Tuning an antibody Fv against a putative kinase from Rhodobacterales

The target, a putative kinase from Rhodobacterales, possibly one domain of it: MSAPMHSEKLREGLQALRDGFLERVTARCLAIEGILAELDGSDEGHVAEADREAIQQHAHKTAGVAATFGFSVLGEKALAVEQLMTRADGTLPWSVARPEIEALLDEMEDALDEFS

The starting antibody Fv: VH: DVQLQESGPSLVKPSQTLSLTCSVTGDSIRSRYRSWIRKFPGNRLEYMGFVTKKKLLPYNPSLKSRISITRDTSKNQYYLDLNSVTTEDTATYYCANVPLTYWGQGTLVTVSA VL: DIVLTQSPATLSVTPGNSVSLSCRASQSVDINLHWYQQKSHESPRLLIKYMSYKASGIPSRFSGSGSGTDFTLSINSVETEDFGMYFCQQFDEPPLTFGGGTKLEIK

Structure prediction before any mutation:
């Protein structure tokens, strides 16, 4: 009796952790979209410190465990964005940053589509 | 500038579907996320959900089984459907962009027998 | 769910005086806290993003500060157009939640 019951509890626990991760991705997706939506359609200018810090934090929180739950591409995109934001020094152009951030957002949306 | 305006019925009977429209001017809804928020009597605000550029989908877990958010880019409108309403769904409903910079005027919907 | 407790519920002030509004989170939300203002007969508007960054067009008399669980919105020298409701909102953990609000009213 112990092995089947033990395995079922582990499976339920892993599913709950995966569901929790995806719910947090929803919040990250909204936060990143909010920053992109405020751009005026031009890639001129540089990533402001408020935006850099927010994007870095949301990317960091996504990257750590995405692969564990079967979202390895999402994890890779999140890590790339986190690293880009970490090394930014006020001179990072939006023309460089936006494509990477849009790719991350696309992967977040794909992950959420599987959850729905 | 960007403007959002809610429209729909002000009275809905329990167990029916609440359906609202958000009309957007000054910005295209095709490329950006759009959201719905409601404010209950007593000033409690609730983020209901959003639609992405790819098609999705309610965010709030407590509403997930009852809520649908869709869009029609040719009319520059997006929609809220809330199924199986009760009197607890009585609220002022707002449409908004993400990150909630622009909000509609709000529309009061009363759920009453 | 993360509970945001705002205090005081109502704050009466004479224009020209300074005030502080409190928002306390039931667990850390890092910097993921926004502040909104809603005047009578108006829709909410964003004041402060990410704890301390003023949104575009917000007067310099508004400022935000805090740490993970304790957040403050300060209004230096309140003006008559500042009266209304103030809400905090967290977006660190789902579901996104708002505080119950503080009503700022004329003394």
């Amino acid at each position: 009796m112990s092995a089947p019951m033990h395995s079922e509890k582990l499976r339920e626990g892993l599913q709950a952790l995966r569901d929790g991760f995806l719910e947090r991705v929803t919040a990250r997706c909204l936060a990143i979209e909010g920053i992109l939506a405020e751009l005026d359609g031009s890639d001129e200018g540089h990533v402001a410190e408020a935006d850099r810090e927010a994007i870095q934090q949301h990317a960091h929180k996504t990257a750590g465990v995405a692969a564990t739950f079967g979202f390895s591409v999402l994890g890779e995109k999140a890590l790339a964005v986190e690293q880009l934001m970490t090394r930014a020094d006020g001179t990072l152009p939006w023309s460089v940053a936006r494509p990477e951030i849009e790719a991350l957002l696309d992967e977040m949306e794909d992950a959420l589509d599987e959850f729905s | 500038d960007v403007q959002l305006q809610e429209s729909g019925p002000s009275l809905v009977k329990p167990s029916q579907t609440l359906s609202l429209t958000c009309s957007v001017t000054g910005d295209s809804i095709r490329s950006r996320y759009r959201s719905w928020i409601r404010k209950f009597p007593g000033n409690r605000l609730e983020y209901m959900g959003f639609v992405t550029k790819k098609k999705l989908l309610p965010y709030n877990p407590s509403l997930k089984s009852r809520i649908s958010i869709t869009r029609d880019t040719s009319k520059n409108q997006y929609y809220l459907d809330l199924n199986s309403v009760t009197t607890e769904d009585t609220a002022t409903y707002y449409c908004a962009n993400v990150p909630l910079t622009y909000w509609g005027q709000g529309t009061l919907v009363t759920v009453s027998a | 769910d993360i509970v945001l407790t705002q205090s005081p519920a109502t704050l009466s002030v004479t224009p020209g005086n300074s005030v502080s509004l409190s928002c306390r989170a039931s667990q850390s939300v890092d910097i993921n806290l926004h502040w909104y203002q809603q005047k009578s007969h108006e829709s909410p508007r964003l004041l402060i993003k990410y704890m301390s960054y003023k949104a575009s067009g917000i007067p310099s008399r508004f400022s935000g500060s805090g740490s993970g669980t304790d957040f403050t919105l300060s209004i230096n020298s309140v003006e008559t157009e500042d009266f209304g409701m103030y809400f905090c909102q967290q977006f660190d953990e789902p579901p996104l939640t708002f505080g119950g609000g503080t009503k700022l009213e004329i003394k």

The site is mostly helical. The heavy chain covers a nonpolar patch around target Cys29, Leu30 and Leu105, bordered by the acidic Glu33, Asp106, Glu109, Asp110 and Asp113. The light chain meets the target around Glu23 and Arg28, and from Ala50 to Lys61. Antibody residues carry H: or L: for the heavy or light chain and are numbered sequentially along each; target residues have no prefix.

All structures and binding outcomes here are computed, not measured. Each variant is built on and compared with the parent, the best design so far.

The first variant, H:Val98Ser, is predicted to weaken binding. In CDR-H3, the valine rests against Leu30 and Glu33, whereas serine only grazes them, and H:Tyr33 loses its contact with Leu105. A small polar side chain probably fills this space less well than a branched nonpolar one.

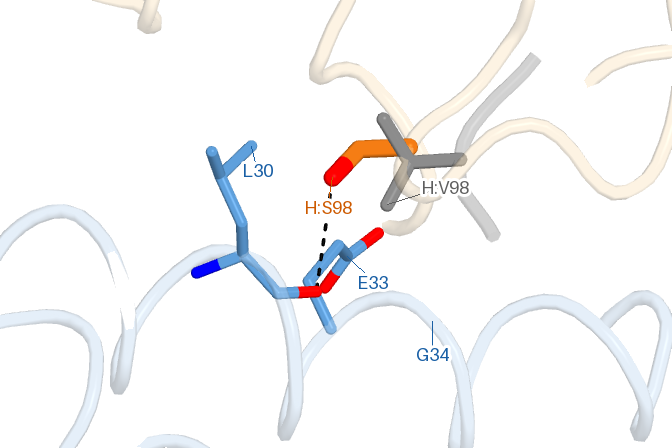
H:Val98Ser beside Leu30, Glu33 and Gly34, with the old side chain gray, the new one orange and target residues blue. Here and below, any dashes link polar atoms that lie close in one sampled model; some don't hold up in repeat predictions, and the text doesn't count them.

H:Tyr33Lys underperforms in silico by a wide margin. This CDR-H1 tyrosine lies against Cys29, Glu33, Leu105 and Glu109, hydrogen bonding to Glu109 and, through its backbone, to Glu33. The variant cannot be placed reliably on the target, so its contacts are unknown, but losing the broad ring is a plausible cause.

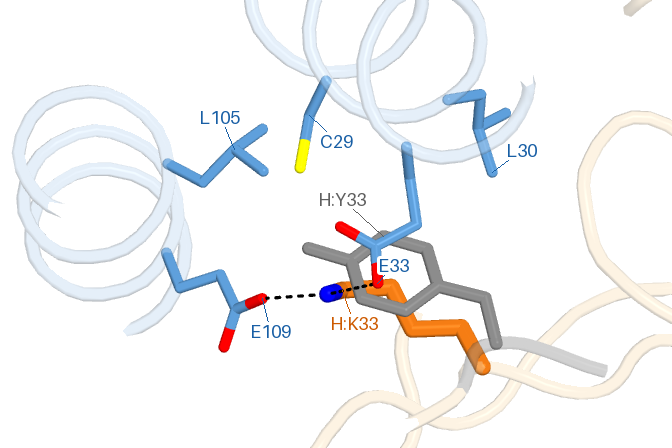
H:Tyr33Lys with Cys29, Glu33, Leu105 and Glu109.

H:Tyr33His/H:Lys53Pro/L:Ile31Gly/L:Tyr53Asn is predicted to bind far more weakly. Besides H:Tyr33, it replaces a CDR-H2 lysine paired with Glu102 and Asp106, a CDR-L1 isoleucine touching Glu53, and a CDR-L2 tyrosine that meets Ala50 and hydrogen bonds to Glu53. No dependable bound arrangement emerges, and the blame cannot be divided.

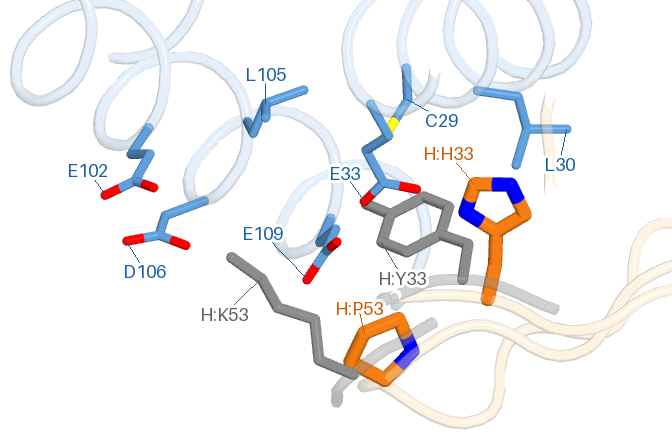
H:Tyr33His and H:Lys53Pro with Glu33, Glu102, Asp106 and Glu109.

L:Pro94Ala is predicted to strengthen binding and becomes the parent. The CDR-L3 proline touches Glu23 and Arg24; alanine touches Glu23 and Thr26 and adds a hydrogen bond between its backbone and that of Glu23. Unlike proline, alanine has an amide hydrogen to donate and no ring restraining its backbone, which may explain the gain.

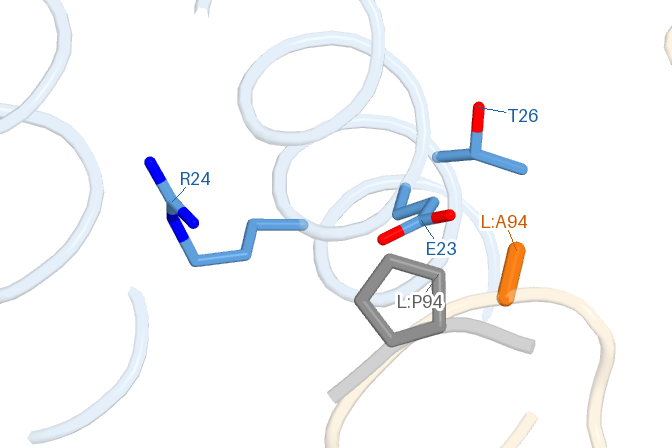
L:Pro94Ala near Glu23, Arg24 and Thr26.

With H:Tyr33Lys/L:Asp30Ser/L:Tyr50Met/L:Tyr53Ile, predicted binding weakens sharply. The lysine forms salt bridges with Glu33 and Glu109 but gives up the ring's contacts with Cys29 and Leu105. In the light chain, serine loses the salt bridge to Lys61, isoleucine loses the hydrogen bond to Glu53, and methionine still reaches Ala54. The new charge pairs apparently cannot repay the combined losses.

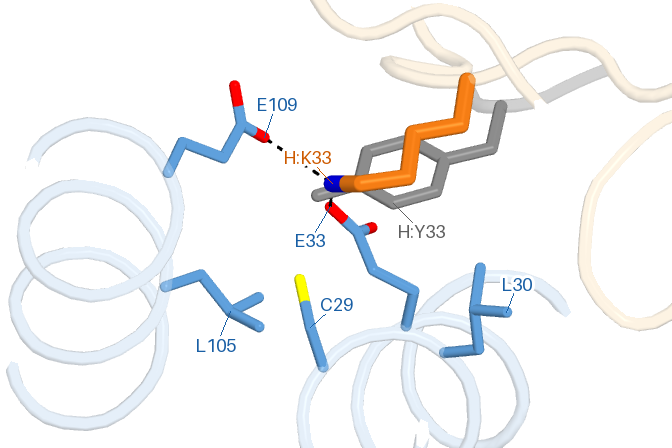
H:Tyr33Lys among Cys29, Leu30, Glu33, Leu105 and Glu109.

H:Val98Ser, now on the parent carrying L:Ala94, again underperforms in silico. This time serine hydrogen bonds to Glu33 and the Leu30 backbone, yet the valine's packing is gone and H:Tyr33 again loses Leu105 and its backbone bond to Glu33. Nonpolar bulk seems worth more here than added hydrogen bonds.

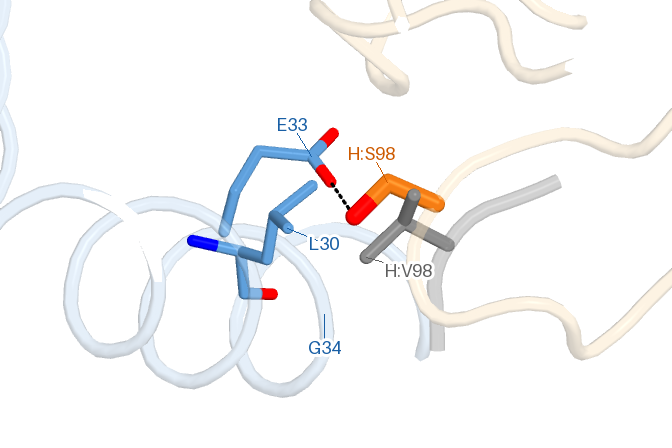
H:Val98Ser with Leu30, Glu33 and Gly34.

H:Tyr33His/H:Pro99Arg/L:Tyr50Thr/L:Phe91Val is predicted to weaken binding greatly. Histidine touches Leu30 and Glu33 but misses Cys29, Leu105 and Glu109. Arginine only skims Gly34 and Glu38, where proline sits snugly, threonine scarcely reaches Ala54, and valine loses the phenylalanine's contact with Ala31. Shrinking three aromatic side chains probably loosens the fit, though no single effect is isolated.

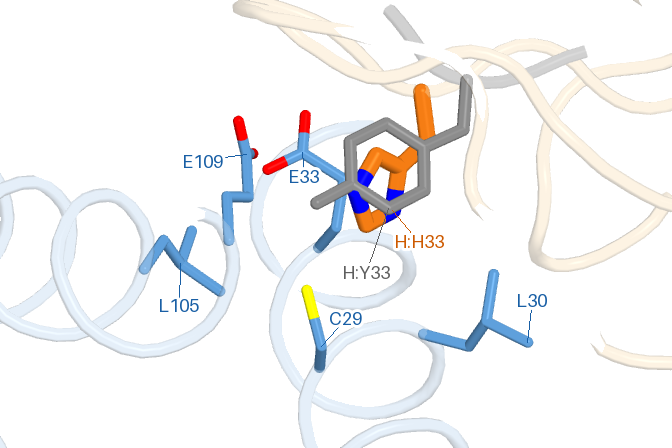
H:Tyr33His with Cys29, Leu30, Glu33, Leu105 and Glu109.

H:Pro99Asn leaves predicted binding about the same and is not kept. This CDR-H3 asparagine preserves the contacts with Gly34 and Glu38 and hydrogen bonds to both, while L:Asp92 loses its bonds to Arg28. The gains and losses may cancel.

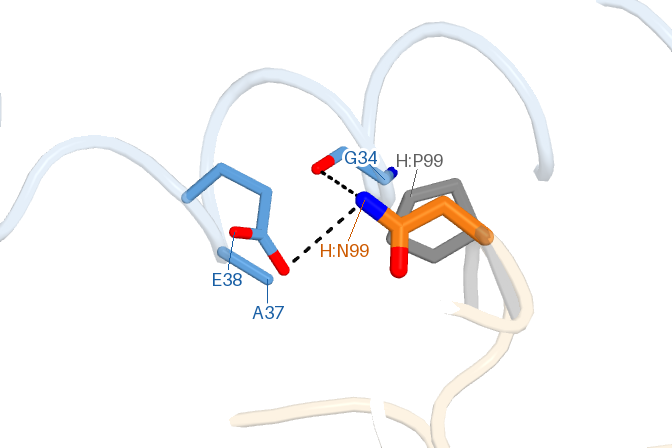
H:Pro99Asn beside Gly34, Ala37 and Glu38.

The variant H:Tyr33Glu/H:Thr52Lys/H:Leu56Lys/L:Phe91Val is predicted to bind more weakly. Glutamate trades the tyrosine's contacts for a negative charge close to Glu33, H:Lys56 loses the leucine's contact with Asp113, and L:Val91 loses Ala31. In contrast, H:Lys52 pairs with Glu33 and Glu109, where threonine only brushes Glu109, and this may soften the damage.

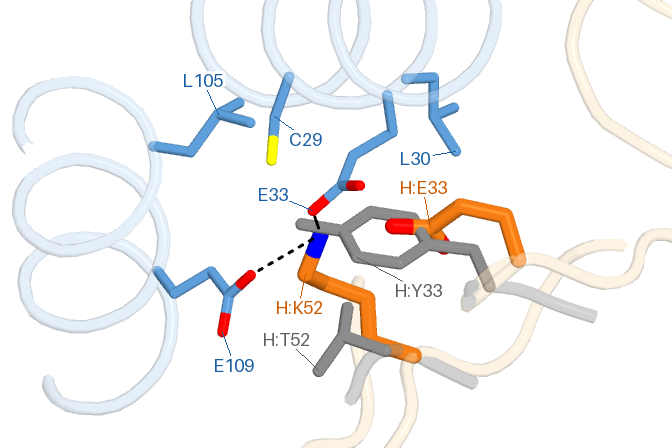
H:Tyr33Glu and H:Thr52Lys with Cys29, Glu33, Leu105 and Glu109.

H:Lys55Arg performs about as well as the parent in silico, so the parent stays. The CDR-H2 lysine has no lasting target contact, while arginine forms a salt bridge with Asp113. The contacts do not explain why this brings no benefit.

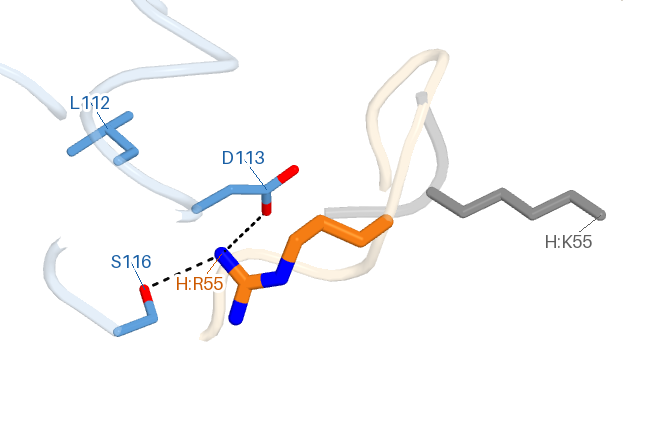
H:Lys55Arg near Leu112, Asp113 and Ser116.

One position earlier, H:Lys54Asn is predicted to weaken binding. The lysine lies along Glu109, pairs with Asp110 and hydrogen bonds to the Asp106 backbone. Asparagine keeps none of this, presumably lacking both the reach and the charge.

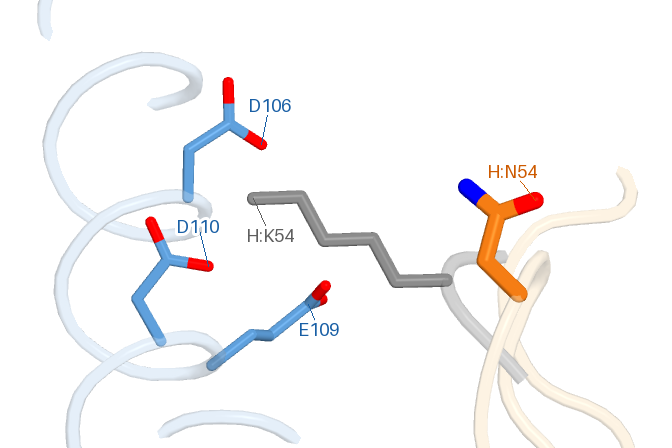
H:Lys54Asn with Asp106, Glu109 and Asp110.

Reversing that charge with H:Lys54Glu also underperforms in silico. Glutamate finds no stable partner, and new salt bridges from H:Arg32 to Asp106 and Glu109 do not compensate. Both substitutions suggest that this acidic stretch prefers a long, positive side chain.

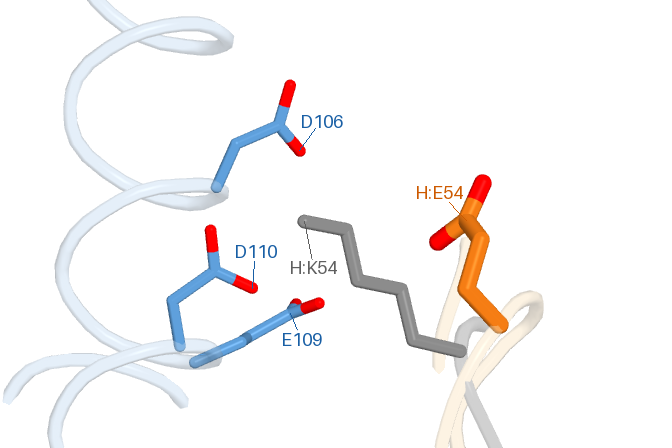
H:Lys54Glu with Asp106, Glu109 and Asp110.

H:Lys55Arg/H:Pro58Tyr/L:Asp92Glu/L:Glu93Lys is predicted to bind more tightly, and all four mutations pass into the parent. In CDR-L3, the longer L:Glu92 keeps the salt bridge to Lys61 and the backbone bond to Arg28, while its other salt bridge moves from Arg28 to Arg24. L:Lys93 removes a negative charge beside Glu23, though it approaches the positive Arg24. H:Tyr58 touches Thr26, as proline does, and H:Arg55 makes no lasting contact. Better charge matching in CDR-L3 is a plausible reason, but only H:Lys55Arg has been tried alone, with little effect.

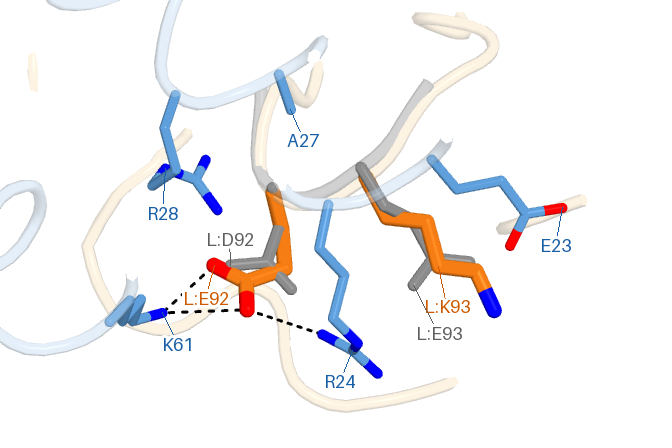
L:Asp92Glu and L:Glu93Lys among Glu23, Arg24, Arg28 and Lys61.

H:Ser31Lys makes no clear difference in silico and is not carried forward. The CDR-H1 serine hardly reaches Glu33, and lysine settles on no target residue. Positive charge without a partner seems to add little.

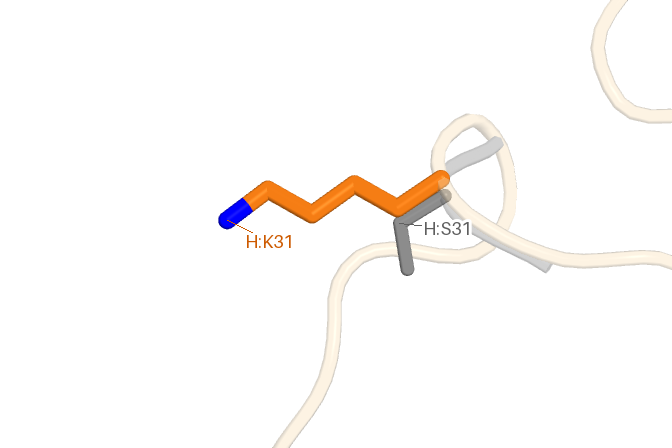
H:Ser31Lys, with no target residue close enough to draw.

H:Phe50Lys/H:Lys54Arg/L:Lys49Arg/L:Tyr50Asn is predicted to bind much more weakly. H:Lys50 keeps the phenylalanine's contact with Leu30 but loses Thr26, and L:Asn50 loses the tyrosine's hydrogen bond to His58 and most of its contact with Ala54. Salt bridges shift from Asp110 to Asp106 and Glu109 for H:Arg54, and from Glu38 to Asp51 for the framework residue L:Arg49. H:Arg32 also lets go of Glu33 and Leu36. The two lost rings may matter most, but the effects cannot be separated.

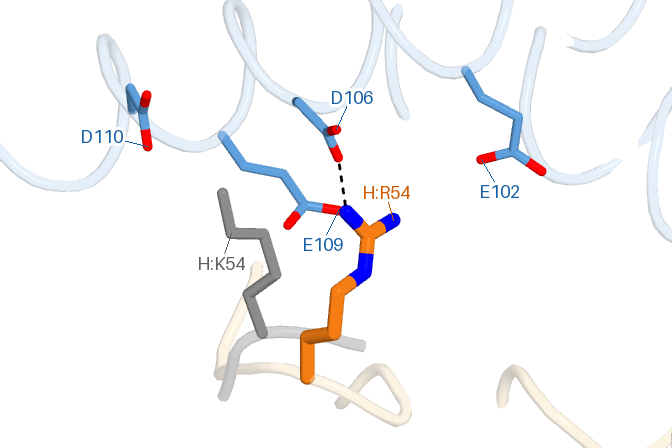
H:Lys54Arg near Glu102, Asp106, Glu109 and Asp110.

The best design carries H:Lys55Arg/H:Pro58Tyr/L:Asp92Glu/L:Glu93Lys/L:Pro94Ala and is predicted to bind far more tightly than the starting Fv.

Its sequence: VH: DVQLQESGPSLVKPSQTLSLTCSVTGDSIRSRYRSWIRKFPGNRLEYMGFVTKKRLLYYNPSLKSRISITRDTSKNQYYLDLNSVTTEDTATYYCANVPLTYWGQGTLVTVSA VL: DIVLTQSPATLSVTPGNSVSLSCRASQSVDINLHWYQQKSHESPRLLIKYMSYKASGIPSRFSGSGSGTDFTLSINSVETEDFGMYFCQQFEKAPLTFGGGTKLEIK

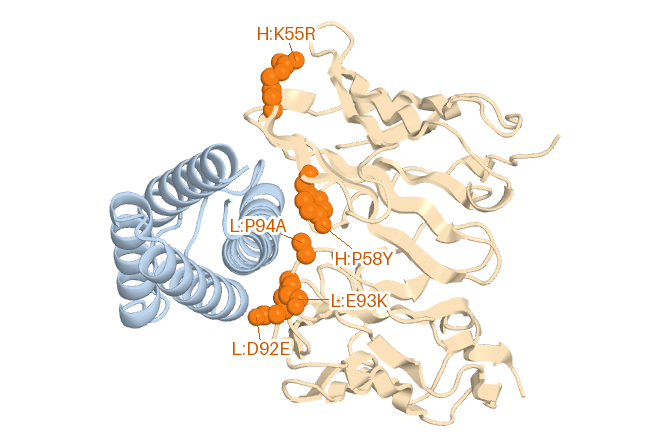
The final complex, with the target pale blue, the binder pale orange and side chains that differ from the start as orange spheres.

Against this target, the predictions favor a well-packed center with matched charges around it. They favor tyrosine at H:33, spanning Cys29, Leu105 and Glu109, a nonpolar side chain such as valine at H:98 against Leu30, and a long positive one such as lysine at H:54 facing Asp110. In CDR-L3 they favor alanine at L:94, whose backbone can bond to Glu23. With less certainty, since these change only in groups, they favor glutamate at L:92, lysine at L:93 and aromatic rings at H:50, L:50 and L:91. They argue against trading central packing for salt bridges or hydrogen bonds, and against short neutral or acidic residues at H:54.